# Mutating a minibinder against a BTB domain-containing protein

The starting design is a 90-residue minibinder that lays its third and fourth helices against a mostly helical surface of a BTB domain-containing protein.

Target: MDGCHVRGSFVESANSEVYLPNINKMSMQAVLDYLYTKQLSPNLDLDPLELIALANRFCLPHLVALAEQHAVQELTKAAMSGVGIDGEVLSYLELAQFHNAHQLAAWCLHHICTNYNSVCSKFRKEIKSKSADNQEYFERHRWPPVWYLKEEDHYQRVKREREKEDIALNKHHSRRKWCFWNSSPAVA

Starting design: MTLREFFRGFKDALEASAPGDRYRAGRRYFAEKVGELDPEYASPFVQSAIRQSVDSVAKMARRVDSPERLEILVDEAEEQVAEFAALIAA

Folding the sequences together gives this model.
Amino acid sequence: MDGCHVRGSFVESANSEVYLPNINKMSMQAVLDYLYTKQLSPNLDLDPLELIALANRFCLPHLVALAEQHAVQELTKAAMSGVGIDGEVLSYLELAQFHNAHQLAAWCLHHICTNYNSVCSKFRKEIKSKSADNQEYFERHRWPPVWYLKEEDHYQRVKREREKEDIALNKHHSRRKWCFWNSSPAVA
Amino acid sequence: MTLREFFRGFKDALEASAPGDRYRAGRRYFAEKVGELDPEYASPFVQSAIRQSVDSVAKMARRVDSPERLEILVDEAEEQVAEFAALIAA
């Protein structure tokens, strides 16, 4: 904490309760652990945005970077376990930008762009509410490419027409007891 | 390993696989090769972005019916990851 010389504001405030109503104890413990070890404690259940805000108040830019990394790791873990993260990513984007957490903000932009169709279908109002700079970024980097979407639509039409032809062929062979294999579960 | 080399090997892994197996093949390739990327790509931010891009492309590759289109898709994903990595480095 010595780099910022903000210690005085905590010591000189005659109110020892100043941190209780506004600071999660896990986030303050993470700050203390960092000051001792220069590491983010792996065993704390952390709110990364609260930690980023707190680290900024203490002028600890390396702790901000560690909290950003932690946020992305937790979001990635949740996504890999099947949990939808799009809403959290959208809320993290603006808070990360507000706190100058540039790596987390960039990662949120990448996630939204990489999953643009899915995010837009679920969170259209929130996407349209984002800043002009963010919307320009989405437009430049949205994925999948439009040409791919057009070819996917064509592929699905051809596949459906082929299935209709196969069903008709099976009817002409009059082997209904043979047709159950044509209705096998679709590969998603 | 450079980013170009990583994505070139990824394309090769997808092409060597039957279309129905490409999603699994791509995820296996990522798991096997991500640790070999040069240190400039070791950032958790960059590696997470690569995972997302590989996952998305491998899923799409199941329905891409030409090697030419597959190469375009992989090249565009590589370019997007490269731009992201540059943004993180700034």

The binder's Phe45, Ser48, Gln52 and Phe84 gather around the target's Trp107 and His110. Further along, binder Met60, Leu73 and Glu76 meet an aromatic patch around target Trp143 and Trp147.

All structures and outcomes here are computed predictions, not experimental measurements. Each design is made from, and compared with, the best so far, called the baseline.

## Design 1

Q: What do M60V, E76R and E83I do together?

A: They are predicted to impair binding. Binder Val60 keeps target Tyr148 but no longer reaches Trp143 or Pro144. Binder Arg76 trades a hydrogen bond to target Trp147 for one to the Arg140 backbone, and the nonpolar binder Ile83 gives up a hydrogen bond to target His141. Any of these changes could contribute.

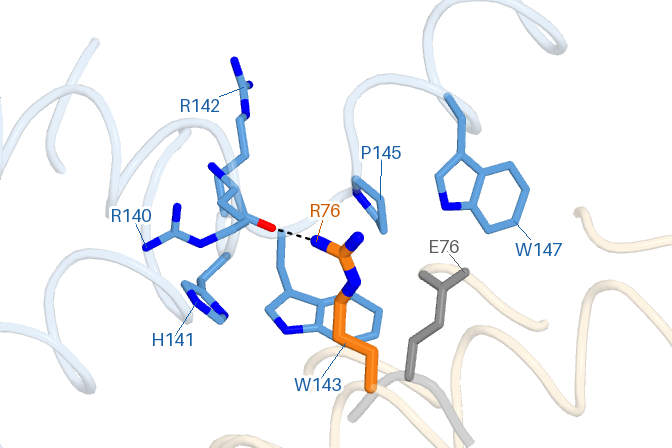
E76R beside target Arg140, Trp143 and Trp147, with the old side chain gray, the new one orange and target residues blue. Throughout, dashed lines are the polar contacts of just the one model drawn; the description keeps to bonds found in a majority of the models.

## Design 2

Q: How does the starting design fare with S48W, M60V and F84Q?

A: It ranks far lower. Binder Trp48 lies against target Val72 and Trp107 but lacks serine's hydrogen bonds to Thr76 and Trp107. Binder Gln84 gains hydrogen bonds while losing the phenyl ring's contact with target Trp107, and binder Val60 again leaves target Trp143. The new polar contacts may be poor compensation for lost packing.

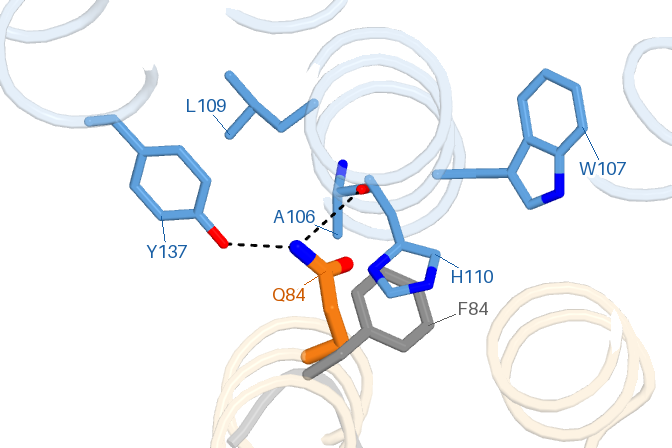
F84Q among target Ala106, Trp107, His110 and Tyr137.

## Design 3

Q: What happens with Q52K alone?

A: The ranking is essentially unchanged. Like glutamine, binder Lys52 rests on target His110 and His111 and hydrogen-bonds to His111, and it also reaches Trp107. Both side chains are flexible with a donor at the tip, which probably lets one stand in for the other. The baseline keeps glutamine.

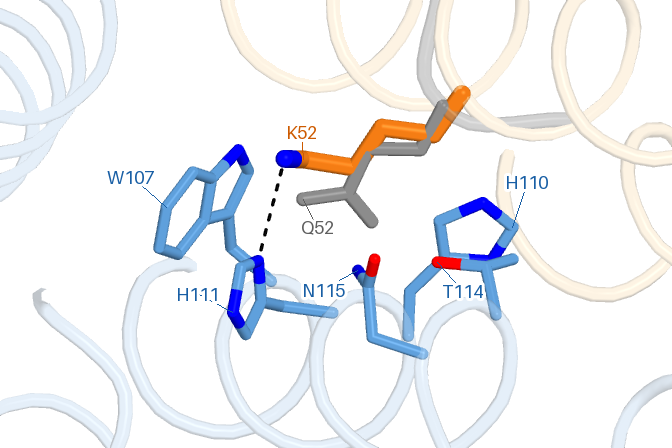
Q52K with target Trp107, His110 and His111.

## Design 4

Q: Where does a design with S48V, Q52Y and L73I rank?

A: Lower than the baseline. Binder Val48 still touches target Trp107 but has no hydroxyl for hydrogen bonding, and binder Ile73 only grazes target Trp143 and Trp147, where leucine fits closely. Binder Tyr52 preserves the bond to target His111 and adds contact with Thr114. The losses at 48 and 73 are plausible causes, though neither is isolated.

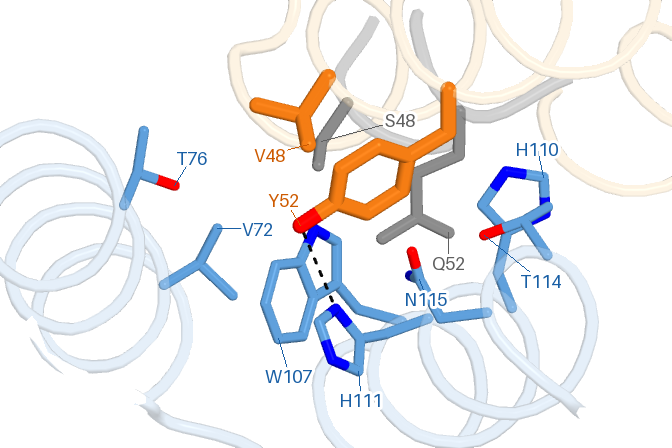
Q52Y and S48V near target Thr76, Trp107, His111 and Thr114.

## Design 5

Q: What is the effect of M60E?

A: It is predicted to improve binding, and Glu60 enters the baseline. Methionine lies against target Trp143, Pro144 and Tyr148, whereas glutamate merely brushes the last two. Elsewhere, binder Ser56, Arg69 and Ile72 gain contacts with target Thr114, Tyr155 and Tyr148 respectively, while binder Arg63 loses its salt bridge to target Glu152. Glutamate's own contacts do not explain the gain, though a small resettling of the helices might.

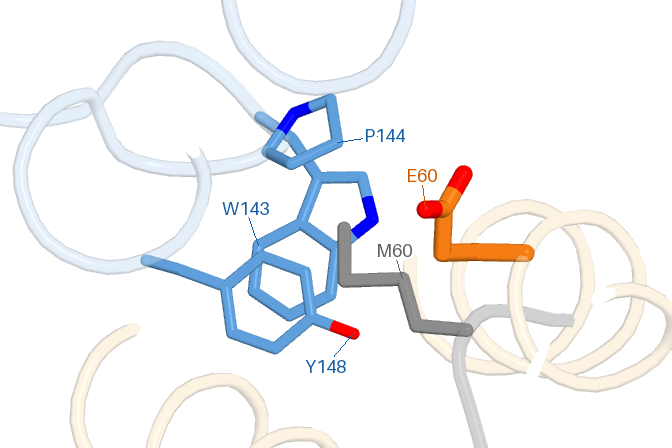
M60E beside target Trp143, Pro144 and Tyr148.

## Design 6

Q: How does this baseline respond to Q80E and F84L?

A: The design ranks far lower, and its placement on the target cannot be modelled reliably. In the baseline, binder Gln80 touches target Trp143, and binder Phe84 sits against target Ala106, Trp107 and His110. Adding a charge or removing the ring could each be costly, but there are no trustworthy new contacts to examine.

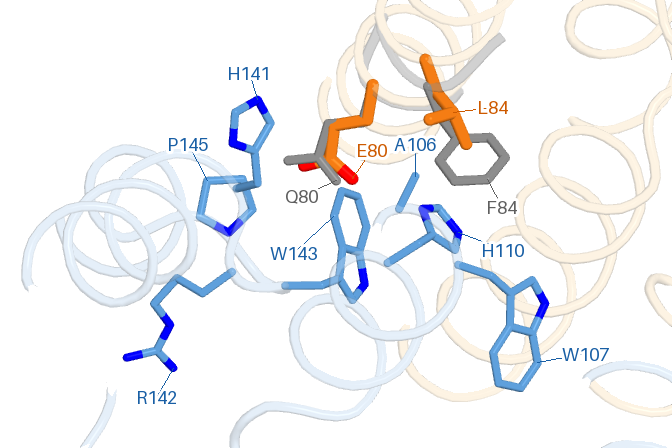
Q80E and F84L laid onto the earlier design's pose, with target Trp107, His110 and Trp143.

## Design 7

Q: What follows from S48L, V57G and I88T?

A: Predicted binding is greatly impaired. Binder Leu48 loses serine's hydrogen bond and close fit with target Trp107, and binder Gly57 scarcely reaches target Trp143, which valine covers. Glycine also tends to destabilize helices. Binder Thr88 maintains contact with target Gln103, so the other two mutations look the likelier causes.

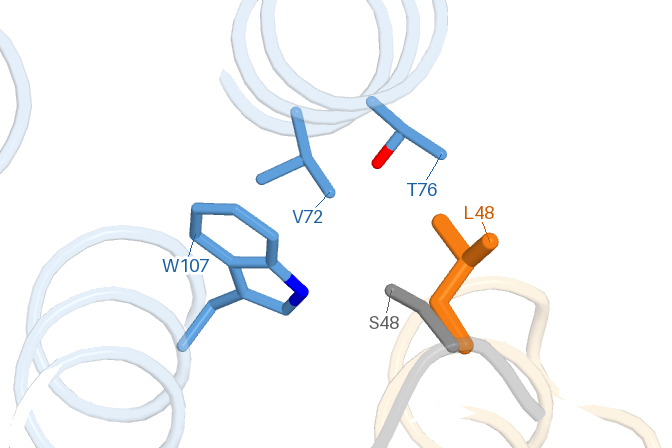
S48L near target Val72, Thr76 and Trp107.

## Design 8

Q: How do S53L and E76W affect the ranking?

A: The design ranks higher, and both mutations carry forward. Binder Trp76 keeps glutamate's contacts with target Trp143, Pro145 and Trp147 and extends to His141 and Arg142. Binder Leu53 gives up a hydrogen bond to target His110, while binder Glu60 gains one to target Tyr148. The broad indole covering the target's loop is a reasonable explanation, although the pair is not separated.

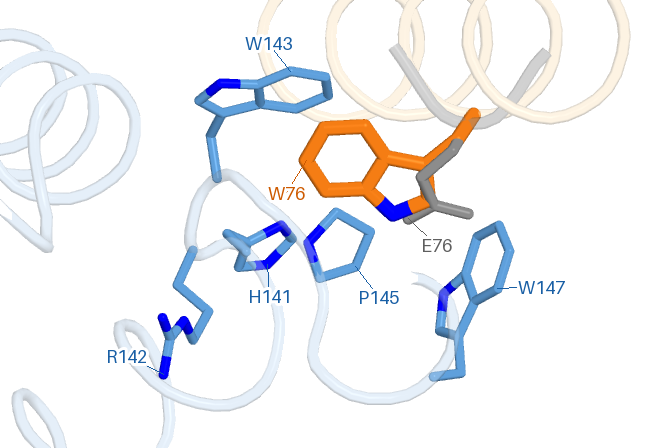
E76W with target His141, Arg142, Trp143, Pro145 and Trp147.

## Design 9

Q: What does D65E, in a binder loop, do?

A: It leaves predicted binding about level and is not kept. Binder Glu65 retains aspartate's packing and hydrogen bond with target Tyr155 but loses the salt bridge to Lys159. That bridge seems to matter little in this setting.

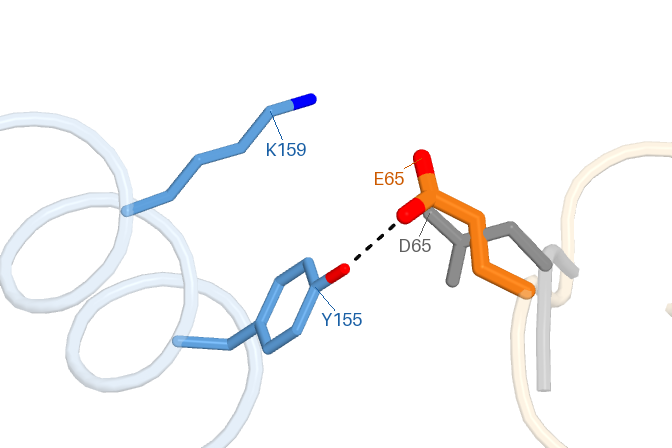
D65E beside target Tyr155 and Lys159.

## Design 10

Q: How do Q52I, D65F and I88H fare as a set?

A: They rank far below the baseline. Binder Ile52 cannot make glutamine's hydrogen bond to target His111. Binder Phe65 forfeits the polar links to target Tyr155 and Lys159 with little packing in return, while binder His88 stays against target Gln103. Replacing paired polar groups with hydrocarbons probably contributes to the fall.

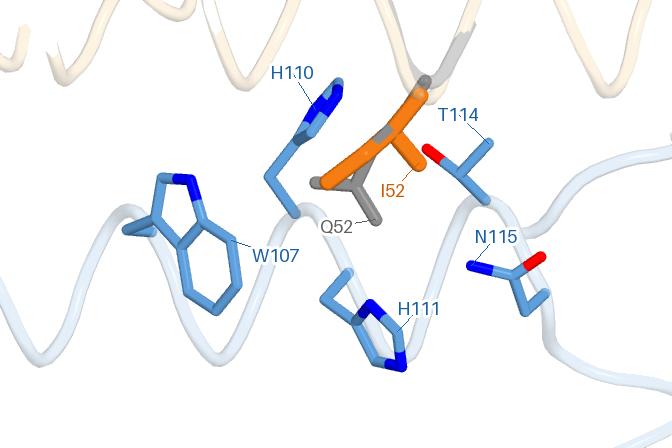
Q52I among target Trp107, His110, His111 and Thr114.

## Design 11

Q: What comes of pairing Q52Y with I72Y?

A: The pair is predicted to impair binding. This time binder Tyr52 touches target His110 and Thr114 without bonding to His111, and the backbone of binder Ala49 loses its hydrogen bond to target His110. Binder Tyr72 meets target Trp147 just as isoleucine does, so the disturbance around the histidines is the more visible suspect.

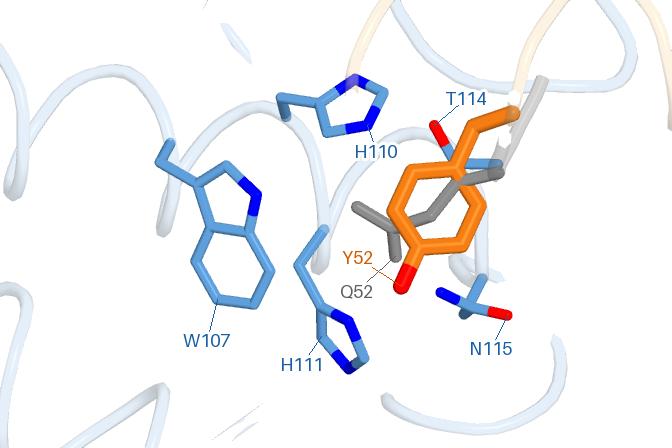
Q52Y with target His110, His111 and Thr114.

## Design 12

Q: Where do Q52F and E83Q leave the design?

A: It ranks lower. Binder Phe52 leaves target His110 and His111 for Thr114 and Trp143, and binder Pro44 and Phe45 lose contact with target Gln69. Binder Gln83 hydrogen-bonds to target Arg140 and His141, which glutamate only skims, but this apparently does not offset the losses.

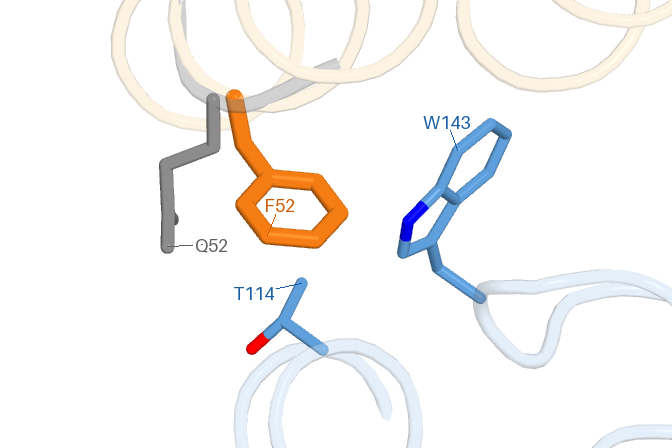
Q52F with target Thr114 and Trp143, the old binder laid onto the new pose.

## Design 13

Q: What is the result of F45N alone?

A: This mutation is predicted to impair binding severely. Binder Phe45 spans target Glu68, Gln69, Val72 and Gln103, whereas the small, polar asparagine makes only glancing contacts. Nearby, binder Ser48 loses its hydrogen bond to target Trp107. The ring appears to anchor this end of the helix and position its neighbours.

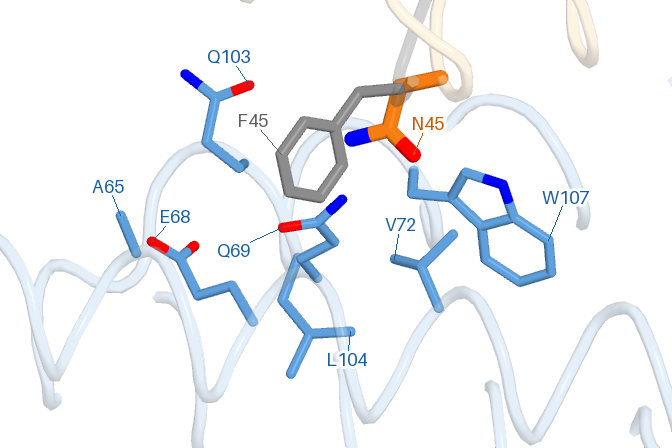
F45N near target Glu68, Gln69, Val72, Gln103 and Trp107.

## Design 14

Q: What about F45Y together with V64I?

A: The design ranks about even with the baseline, which stays in place. Binder Tyr45 lies against target Val72, Gln103 and Trp107 but leaves Glu68 and Gln69, and binder Ile64 reaches target Tyr148 more fully than valine. Binder Ser48 and Ala49 lose their hydrogen bonds, so gains and losses may cancel.

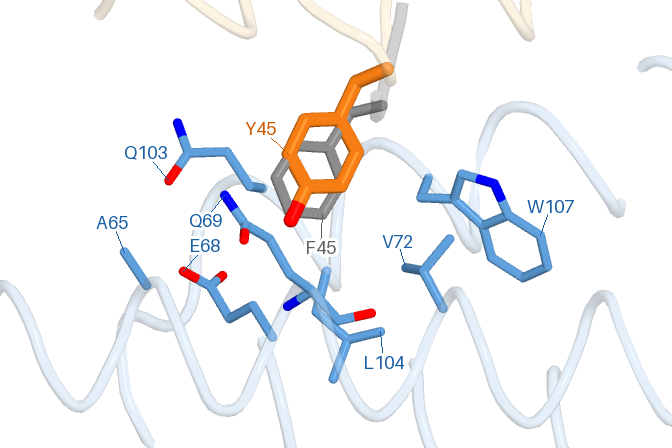
F45Y with target Val72, Gln103 and Trp107.

## Design 15

Q: And if F45Y is combined with L73F?

A: The combination ranks lower. Binder Tyr45 keeps phenylalanine's contacts, adds target Trp107 and bonds to the Gln69 backbone. Binder Phe73 touches target Trp143 and Tyr148 as leucine does, but binder Ser56 and Arg69 lose contact with target Trp143 and Glu152 respectively. Since Design 14 tolerates tyrosine, the bulkier residue at 73 may be responsible, though its own contacts do not show why.

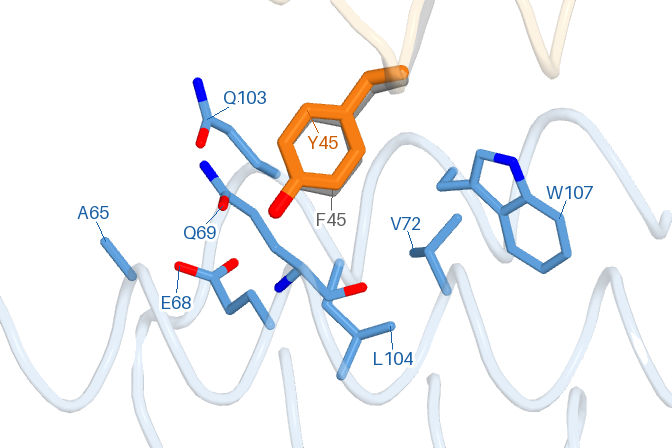
F45Y among target Glu68, Gln69, Val72 and Trp107.

## Design 16

Q: How do P44V, D65E and I72A compare with the baseline?

A: Together they are predicted to improve binding, and all are kept. Each holds its predecessor's partners: binder Val44 meets target Gln69, binder Glu65 meets target Tyr155 and Lys159, and binder Ala72 meets target Trp147. Binder Arg69 gains packing on target Tyr148 and a salt bridge to Glu151, perhaps because alanine leaves it room. D65E alone is neutral, which points to the other mutations or to the combination.

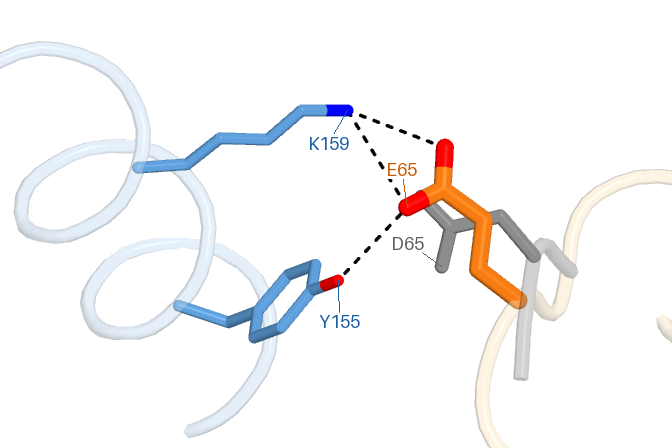
D65E with target Tyr155 and Lys159.

## What the target wants

Design 16 is the best overall and ranks far higher than the start. It carries P44V, S53L, M60E, D65E, I72A and E76W, and its interface is predicted with confidence.

Final design: MTLREFFRGFKDALEASAPGDRYRAGRRYFAEKVGELDPEYASVFVQSAIRQLVDSVAKEARRVESPERLEALVDWAEEQVAEFAALIAA

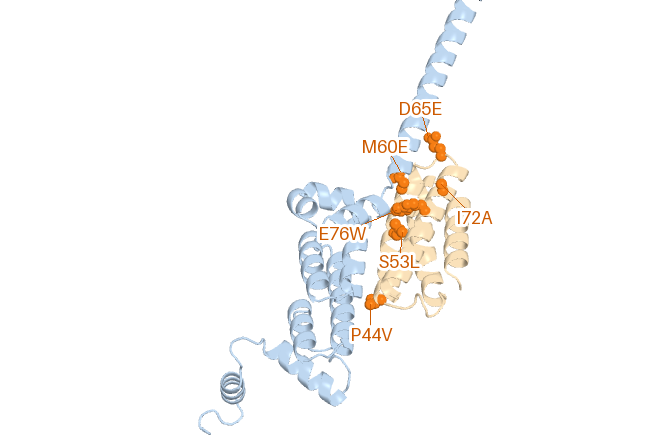
The whole final complex, with the target pale blue, the binder pale orange and side chains that differ from the start as orange spheres.

Around target Trp107, the predictions favor aromatic packing supported by hydrogen bonds. Binder position 45 needs a ring, with phenylalanine retained and tyrosine tolerated in one combination. They also favor the binder's small, polar Ser48 and aromatic Phe84, although these are only ever replaced alongside other mutations. At binder position 52, a flexible donor such as glutamine or lysine suits target His111.

Around target Trp143, Trp147 and Tyr148, the favored binder has a broad Trp76, aliphatic Val57 and Leu73, and Glu60, the only improvement isolated as a single mutation. Alanine is enough at 72. At the edge, an acidic residue at binder position 65 suits target Tyr155 and Lys159, while binder Arg69 pairs with target Glu151 and Glu152.

The clearest thing to avoid is a small polar residue such as asparagine at binder position 45. With less certainty, because the mutations come in groups, the predictions also disfavor hydrophobic or aromatic replacements at 48, 52 and 65, glycine at 57, reshaping Leu73 and removing the ring at 84.